The site on this target puts two demands side by side. One part is greasy, with exposed leucine, methionine, proline and aromatic side chains. The other is polar and mostly acidic, with several aspartates on flexible loops and backbone groups left open to hydrogen bonding. A binder has to bury the first without stranding the second, and a side chain that suits one may be wasted a few ångströms away on the other.

The target is a GIY-YIG nuclease family protein from Pacificispira spongiicola, possibly a single domain of it. The binder is an 89-residue minibinder. Every structure and every outcome described here was computed by a prediction model; nothing was tested at the bench.

Target sequence: MATMEDVQNIANEYAVRYGNMNMHWSDPWDIQCNFDQTWPNNGRPGCYAIFDHDLELIYIGKTNNLGKRLGDYFKVDPTDPTRKRGVPKIPEAWGAEPNFVLTVALDNAYEAPSLEEYLIEKFQPLGNTIGIKT

Starting binder sequence: MSRKVEILKLIRLSEERFSAQAKIGGYKILIRGRAEDGEIVFKVVVFGEEGLKTAEFREDSEEKNPDSEELKKIVEEVAKKALEEAESR

Predicted complex (target, then binder):
Amino acid sequence: MATMEDVQNIANEYAVRYGNMNMHWSDPWDIQCNFDQTWPNNGRPGCYAIFDHDLELIYIGKTNNLGKRLGDYFKVDPTDPTRKRGVPKIPEAWGAEPNFVLTVALDNAYEAPSLEEYLIEKFQPLGNTIGIKT
Amino acid sequence: MSRKVEILKLIRLSEERFSAQAKIGGYKILIRGRAEDGEIVFKVVVFGEEGLKTAEFREDSEEKNPDSEELKKIVEEVAKKALEEAESR
């Protein structure tokens, strides 16, 4: 079971040993508590990790714009008095309801694919492996 | 000198689930709680200058739906326990 600690530690290890990448970590982000806040590392390229209510890692991805990607996933209905962000239907392959996000911004977008691939290989998150069977 | 817990956000998500954010000194603490069959299960993230740690706590509860005052006290205590555990590791 991969924790936020595990994801951060493994990514930092990769950056030192293989990529010499600068890791600009965000604070851990509760999606619902921060519904009205700018996404962490907004506008920057990098990787993100999605966790469920039990802090279980469910998905790892990459993007050229962290805030745009996360905002597309977790849209806010401005008329909703509960202030909840929506849960996307398209990533049904995640297999669990997303509750937390951890982002790491990178200096260059071309660094994100290798980091993403390394983290997916190490952790095999359910959301990255659902529907991939041999 | 005792550490002061500052509750930054406290949101009830449903009758049995809540989310909170607290601050103690230079640390922020994310708390998710769920009431289940005589207990409340807390999932907690403690983070600060460099790094983060996660924890889980279970508290017995005879109260079905703690009111806002009780919930605030529970969150303060869980935040302190989580920071103490993080510092001891």

The binder met the target through its five strands. In the starting model, binder V45, F47 and L52 covered target M4, P28 and neighboring residues, while binder K28, R32 and R34 paired with target D27, D30 and D54. This starting design was the first template.

## Trial 1: R32->F + V45->L

The mutant carrying R32->F and V45->L was a far poorer predicted binder, and the template stayed. Binder R32, in strand 3, had formed a salt bridge with target D30, hydrogen-bonded to N99 and lain against H53, N99 and F100. Binder V45, in strand 4, had sat on target M4, P28 and L55. With both replaced, the model could not place the binder reliably, so there were no new contacts to read. Phenylalanine cannot pair with D30, which may have mattered, but the share owed to V45->L is unknown.

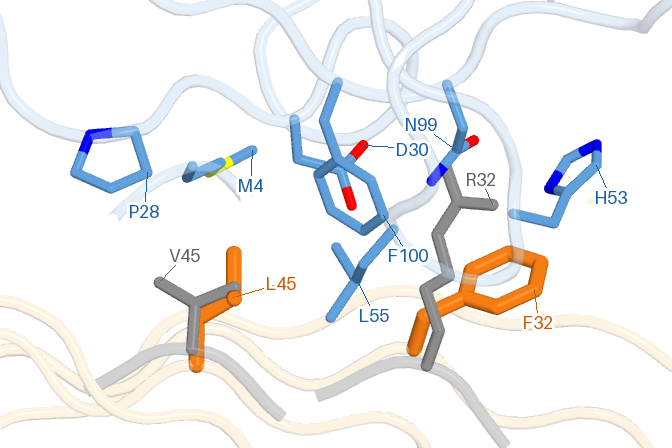
R32->F and V45->L near target D30, N99, F100, M4 and L55, with the old side chains gray, the new ones orange and the target's residues blue. Here and below, any dashes link polar atoms that lie close in one sampled model; the description keeps to bonds found in a majority of the models.

## Trial 2: Q21->V + F47->P

Q21->V and F47->P together were expected to hurt badly, and the template was kept. Binder Q21, in strand 2, had rested on target C33; binder F47, in strand 4, had covered target D27 and P28. Again no trustworthy placement emerged. Proline tends to disrupt strands, so F47->P is a natural suspect, though the pair was never separated.

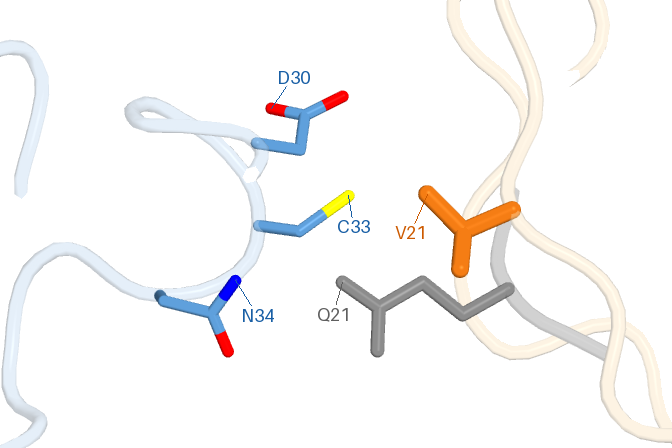
Q21->V beside target D30, C33 and N34.

## Trial 3: F47->R + T54->V

With F47->R and T54->V, the mutant was a poorer predicted binder and was not carried forward. Binder R47 still lay against target D27 and P28 and added a salt bridge with D27. Binder V54, in strand 5, only grazed target T3, E5 and L55, where T54 had rested firmly on L55. Elsewhere, binder K9 gained a salt bridge with target D36 and L52 lost its contact with E5. The new charge pairs evidently did not make up for the rest, perhaps because arginine is a less greasy cover than phenylalanine. Which replacement cost more could not be told.

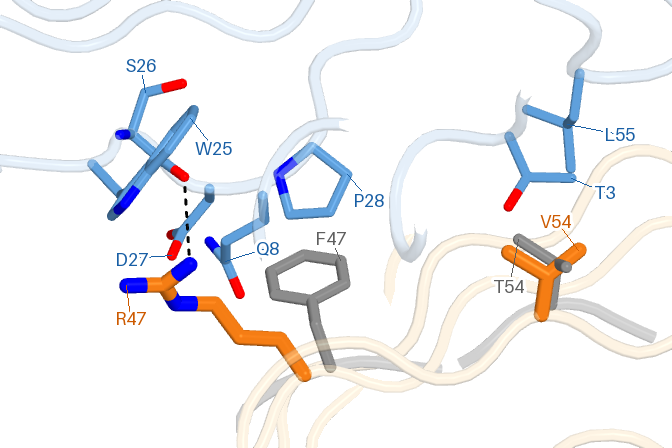
F47->R and T54->V near target D27, P28, T3 and L55.

## Trial 4: T54->S

T54->S, made alone, was expected to hurt, so the template did not change. Binder S54 left target L55, settled against T3 and made a hydrogen bond from its own backbone to E5. Around it, binder K43 gained a hydrogen bond to the backbone of target D54, but R34 lost its salt bridge with D54 and V45 lost P28. Serine lacks threonine's methyl group, which probably left less nonpolar surface to offer L55.

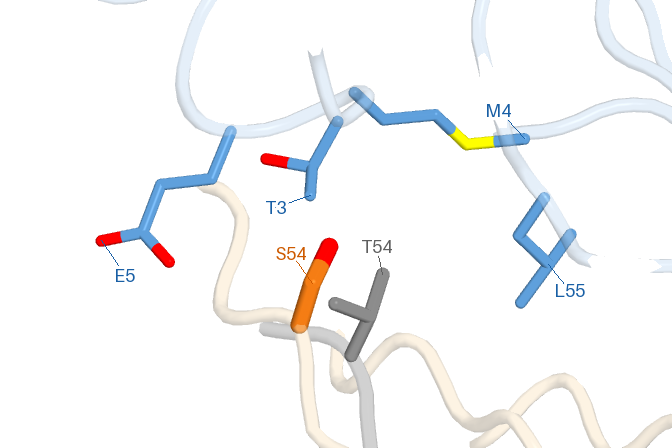
T54->S near target T3, M4, E5 and L55.

## Trial 5: K53->R

Replacing K53 with arginine left the prediction about where it was, and the mutant was not adopted. Binder K53, in strand 5, had lain against target E5; R53 formed a salt bridge with it. Binder K9 also gained a salt bridge with target D36, and L30 reached W29, while L52 let go of Q8. The contacts do not explain why these gains counted for so little, though lysine and arginine carry the same charge, so the swap may simply have been a mild one.

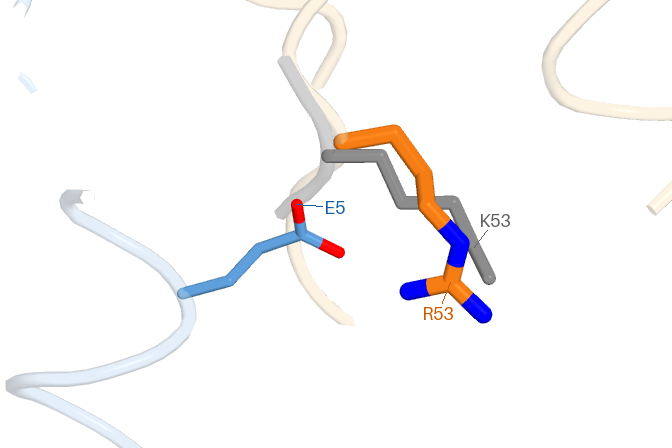
K53->R beside target E5.

## Trial 6: K9->R

K9->R gave a better predicted binder, and this mutant became the template. Binder residue 9, in strand 1, kept its contact with target C33 and its side-chain hydrogen bond to the C33 backbone. What changed was the neighbor: K9 had hydrogen-bonded to target N34, whereas R9 formed a salt bridge with D36. Binder R32 also picked up a hydrogen bond to the backbone of N99. Arginine's larger charged group, with several hydrogen-bonding positions, may be what let it serve C33 and D36 together.

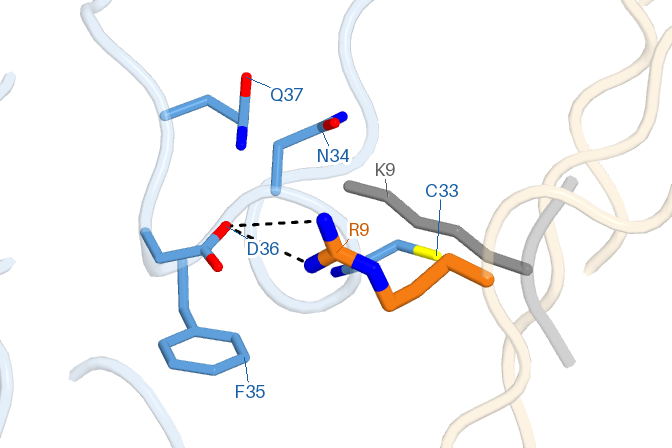
K9->R among target C33, N34, F35, D36 and Q37.

## Trial 7: R32->Y + L52->K

The R32->Y and L52->K mutant was a poorer predicted binder than the new template, which stayed in place. The binder took up a different pose. Binder Y32 hydrogen-bonded to the backbone of target P28 and lay against D30, C33 and N34, without the salt bridge to D30 that R32 had made. Binder L52 had covered target M4, E5, Q8, P28 and L102; K52 instead lay near F35, K84 and R85 and hydrogen-bonded to the K84 backbone. Losing the positive charge opposite D30 is one plausible cause, but the two replacements cannot be told apart.

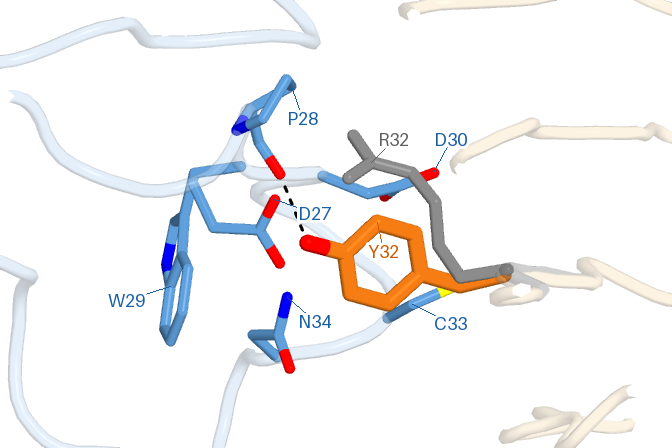
R32->Y in its new pose, near target P28, D30, C33 and N34.

## Trial 8: I11->F + Q21->N

I11->F and Q21->N together were expected to help, and the mutant became the template. Binder I11, in strand 1, had touched target C33; F11 touched C33 and F35. Binder N21 kept what Q21 had in this template, contact with C33 and a hydrogen bond to N34. The extra aromatic contact with F35 may have contributed, but the pair was not split, so neither replacement can claim the gain.

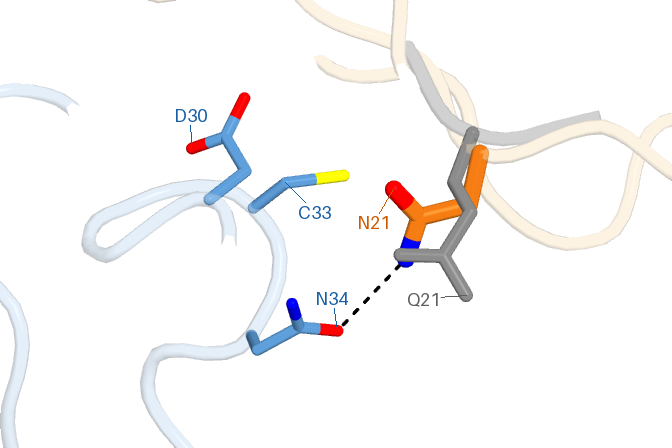
Q21->N beside target D30, C33 and N34.

## Trial 9: N21->L + T54->K

Next came N21->L with T54->K, a far poorer predicted binder; the template held. Binder L21 kept no lasting contact with the target. Binder K54 still touched target L55, but traded T54's hydrogen bond to E5 for one to the D54 backbone and a salt bridge with E56. Nearby, binder K43 lost L55 and V45 lost M4. A leucine side chain cannot hydrogen-bond to N34 as asparagine did, which may account for part of the drop.

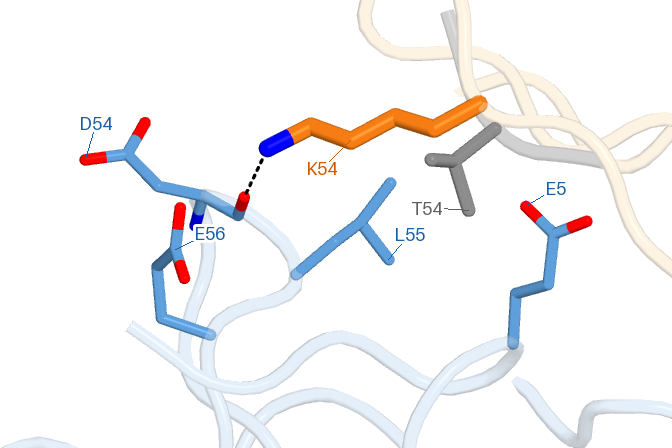
T54->K near target E5, D54, L55 and E56.

## Trial 10: F11->Y + K53->R

The mutant with F11->Y and K53->R was a poorer predicted binder, and the template was retained. Its pose shifted. Binder Y11 lost target C33 and F35 altogether, while R53 grazed E5 much as K53 had. Binder R9 lost both its hydrogen bond to the C33 backbone and its salt bridge with D36. Binder L13 moved from Q32 to H53, R17 paired with D54 and R32 reached L55. Since K53->R alone had changed little in an earlier template, suspicion falls on tyrosine's added polarity at position 11, without proof.

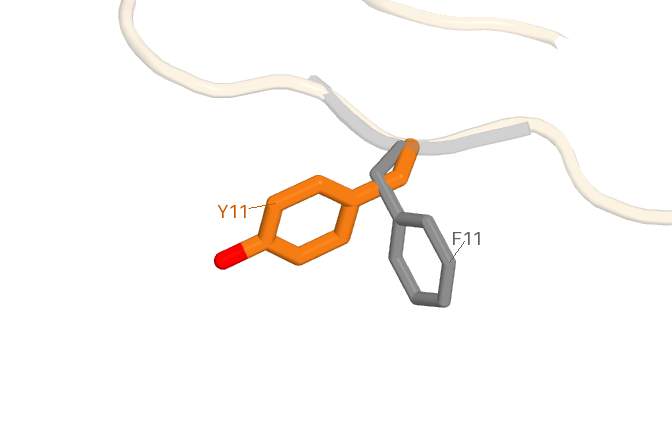
F11->Y in the shifted pose, with no target residue close enough to be drawn.

## Trial 11: V44->Y

V44->Y, a single replacement, was expected to hurt severely and was not kept. Binder V44, in strand 4, had only brushed target L55, and Y44 did no more. The damage showed elsewhere: the pose shifted, binder R9 lost C33 and D36, and F11 lost C33. New contacts, R17 with D54, R32 with L55 and K43 with E56, did not compensate. Tyrosine's much greater bulk probably did not fit where valine had.

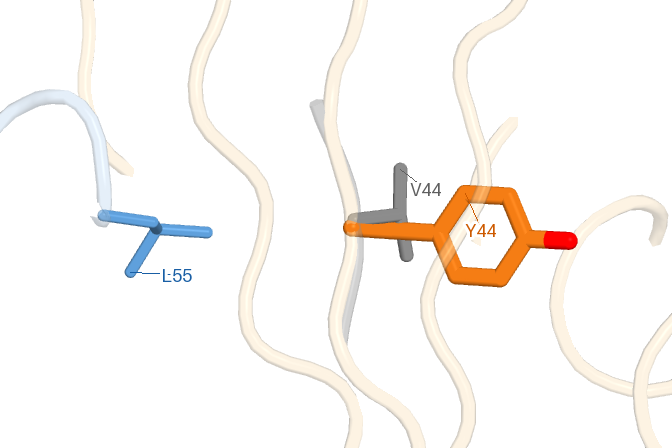
V44->Y beside target L55 in the shifted pose.

## Trial 12: V44->A + V45->T

V44->A and V45->T made a far poorer predicted binder, and the template was unchanged. The model gave no dependable placement, so only the old contacts can be discussed. Binder V45 had covered target M4, P28 and L55, while V44 brushed L55. Threonine is close to valine in size but more polar, a likely drawback against that greasy patch, although V44->A may share the blame.

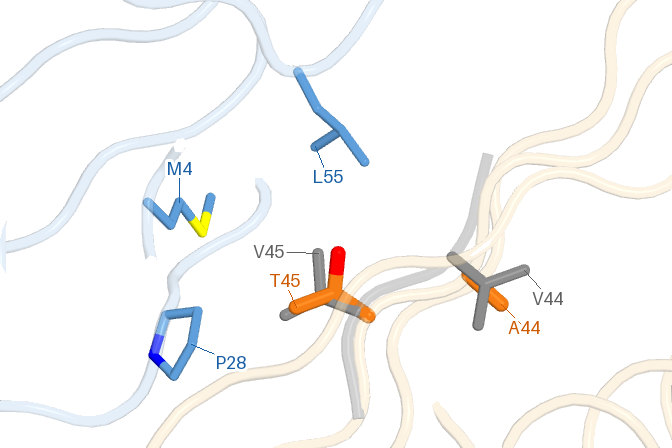
V44->A and V45->T against target M4, P28 and L55, laid onto the earlier pose.

## Trial 13: F11->I + R32->K

F11->I and R32->K gave a better predicted binder, and the mutant became the template. Binder I11, a return to the original residue, gave up target F35 and rested on Q32 and C33. Binder K32 kept R32's salt bridge with D30, its hydrogen bond to the N99 side chain and its contact with N99 and F100; it exchanged the hydrogen bond to the N99 backbone for one to Q32. Binder S19 gained contact with C33, and R34 a hydrogen bond to H53. Lysine preserves the positive charge that D30 favors, which fits the result, but the gain belongs to the pair.

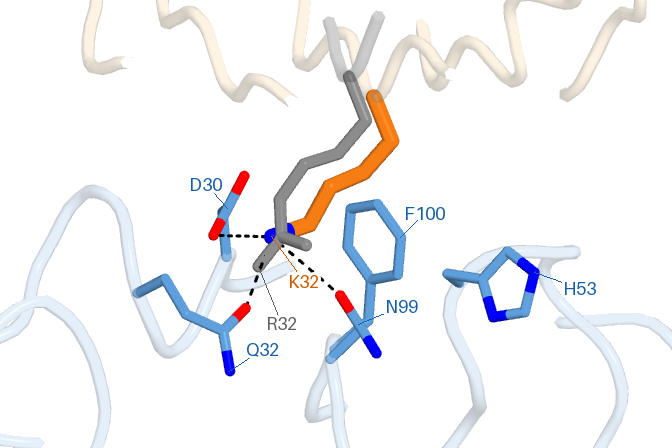
R32->K among target D30, Q32, H53, N99 and F100.

## Trial 14: R9->H + L30->I

R9->H with L30->I was a far poorer predicted binder, and the template stood. Binder H9 merely grazed target C33 and lost both the backbone hydrogen bond and the salt bridge with D36. Binder I30, in strand 3, kept P28 and F100 but lost W29. As the pose shifted, binder L13 left Q32, R17 left E97 for D54, and S19 lost its hydrogen bond to D30. Histidine is shorter than arginine and mostly uncharged at neutral pH, a probable reason, though L30->I was never tested apart.

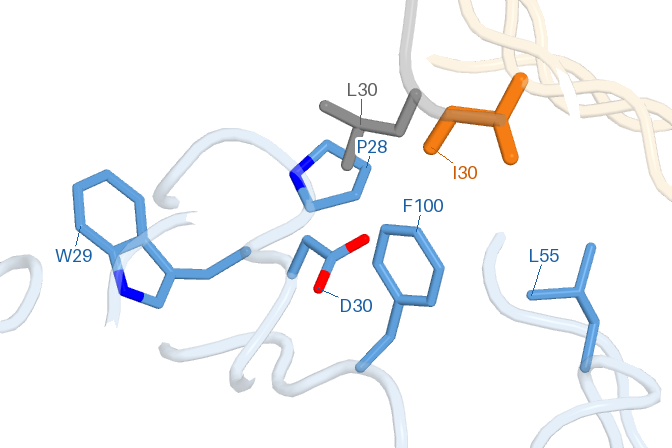
L30->I near target P28, W29 and F100.

## Trial 15: L13->F + V45->T

The L13->F and V45->T mutant was expected to bind far worse, leaving the template as it was. Binder L13, in strand 1, had rested on target Q32, and V45 on M4, P28 and L55. No reliable placement came back. Threonine's polarity may again have suited the greasy patch poorly, but the larger ring at position 13 is an equally open explanation.

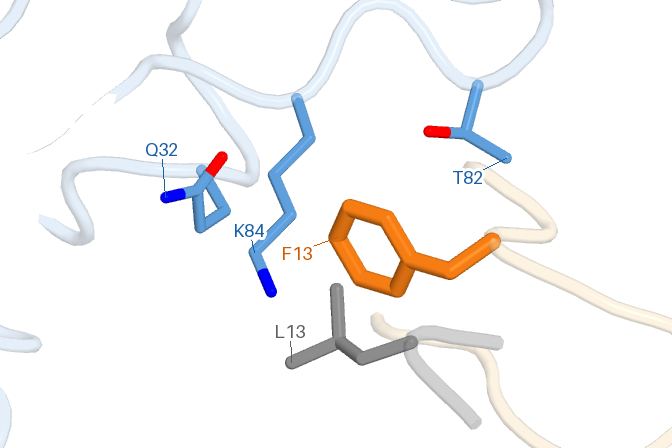
L13->F near target Q32, T82 and K84.

## Trial 16: L52->V

L52->V was predicted to bind about as well as the template, which was kept. Binder V52 held on to target M4, E5 and P28 and lost only Q8. Binder K43 gained contact with H53 and a salt bridge with D54, while R34 lost its own salt bridge with D54. Both side chains are nonpolar, which probably explains the tolerance.

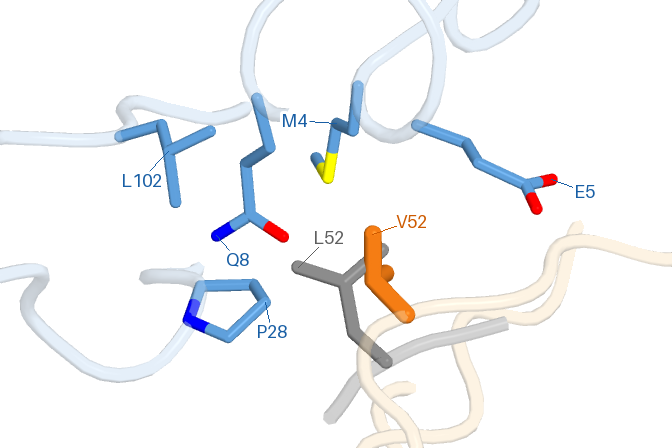
L52->V near target M4, E5, Q8, P28 and L102.

## Trial 17: N21->F

N21->F, made alone, was a poorer predicted binder, so the template remained. Binder F21 held no lasting contact with the target, losing C33 and the hydrogen bond to N34. The pose shifted, binder R9 lost C33's backbone and D36, and L13 lost Q32. Binder R17 and K43 turned to D54 and K32 to L55, without making up the difference. Phenylalanine cannot replace asparagine's hydrogen bond, the likeliest simple reason.

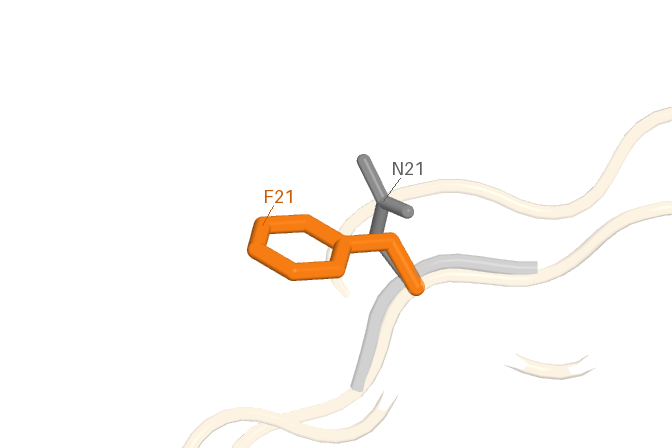
N21->F in the shifted pose, with no target residue close enough to be drawn.

## The best design and what this target wants

The best design was the mutant from trial 13. It differs from the starting binder by K9->R, Q21->N and R32->K, and is predicted to bind far better.

Best binder sequence: MSRKVEILRLIRLSEERFSANAKIGGYKILIKGRAEDGEIVFKVVVFGEEGLKTAEFREDSEEKNPDSEELKKIVEEVAKKALEEAESR

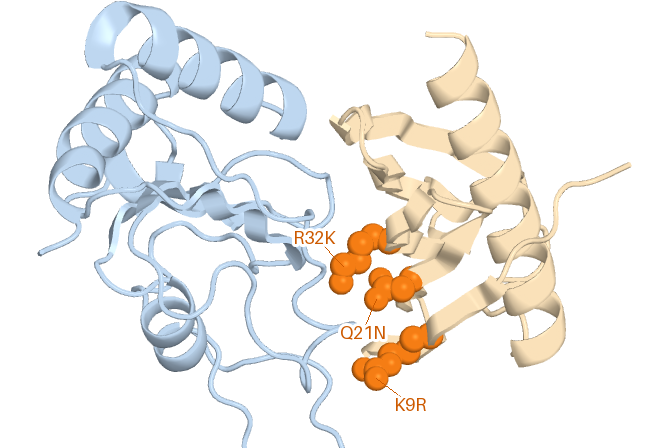
The whole final complex, with the target pale blue, the binder pale orange and the side chains that differ from the start as orange spheres.

The predictions favor a binder that matches each half of the site in kind. On the polar side, position 9 wants arginine, reaching the C33 backbone and D36; histidine appeared only in a losing pair. Position 21 wants a side chain that can hydrogen-bond to N34. Asparagine and glutamine served, phenylalanine alone hurt, and valine and leucine fell in losing pairs. Position 32 wants a positive charge for D30, as lysine or arginine; both aromatic replacements there came in pairs that lost.

On the greasy side, position 45 is best left as valine over M4, P28 and L55, since leucine and threonine appeared only in failing pairs. Position 47 is safest as phenylalanine over D27 and P28, with the same caveat. Position 52 accepts leucine or valine, but lysine there went with a loss. Position 54 wants threonine, because even serine hurt.

Position 11 worked as isoleucine or phenylalanine, while tyrosine came with a loss. Position 53 tolerated lysine or arginine. Position 44 touches little yet should stay small: tyrosine there was costly. The habit to avoid is judging a replacement by its new contacts alone, since several mutants gained salt bridges and were still predicted to bind less well.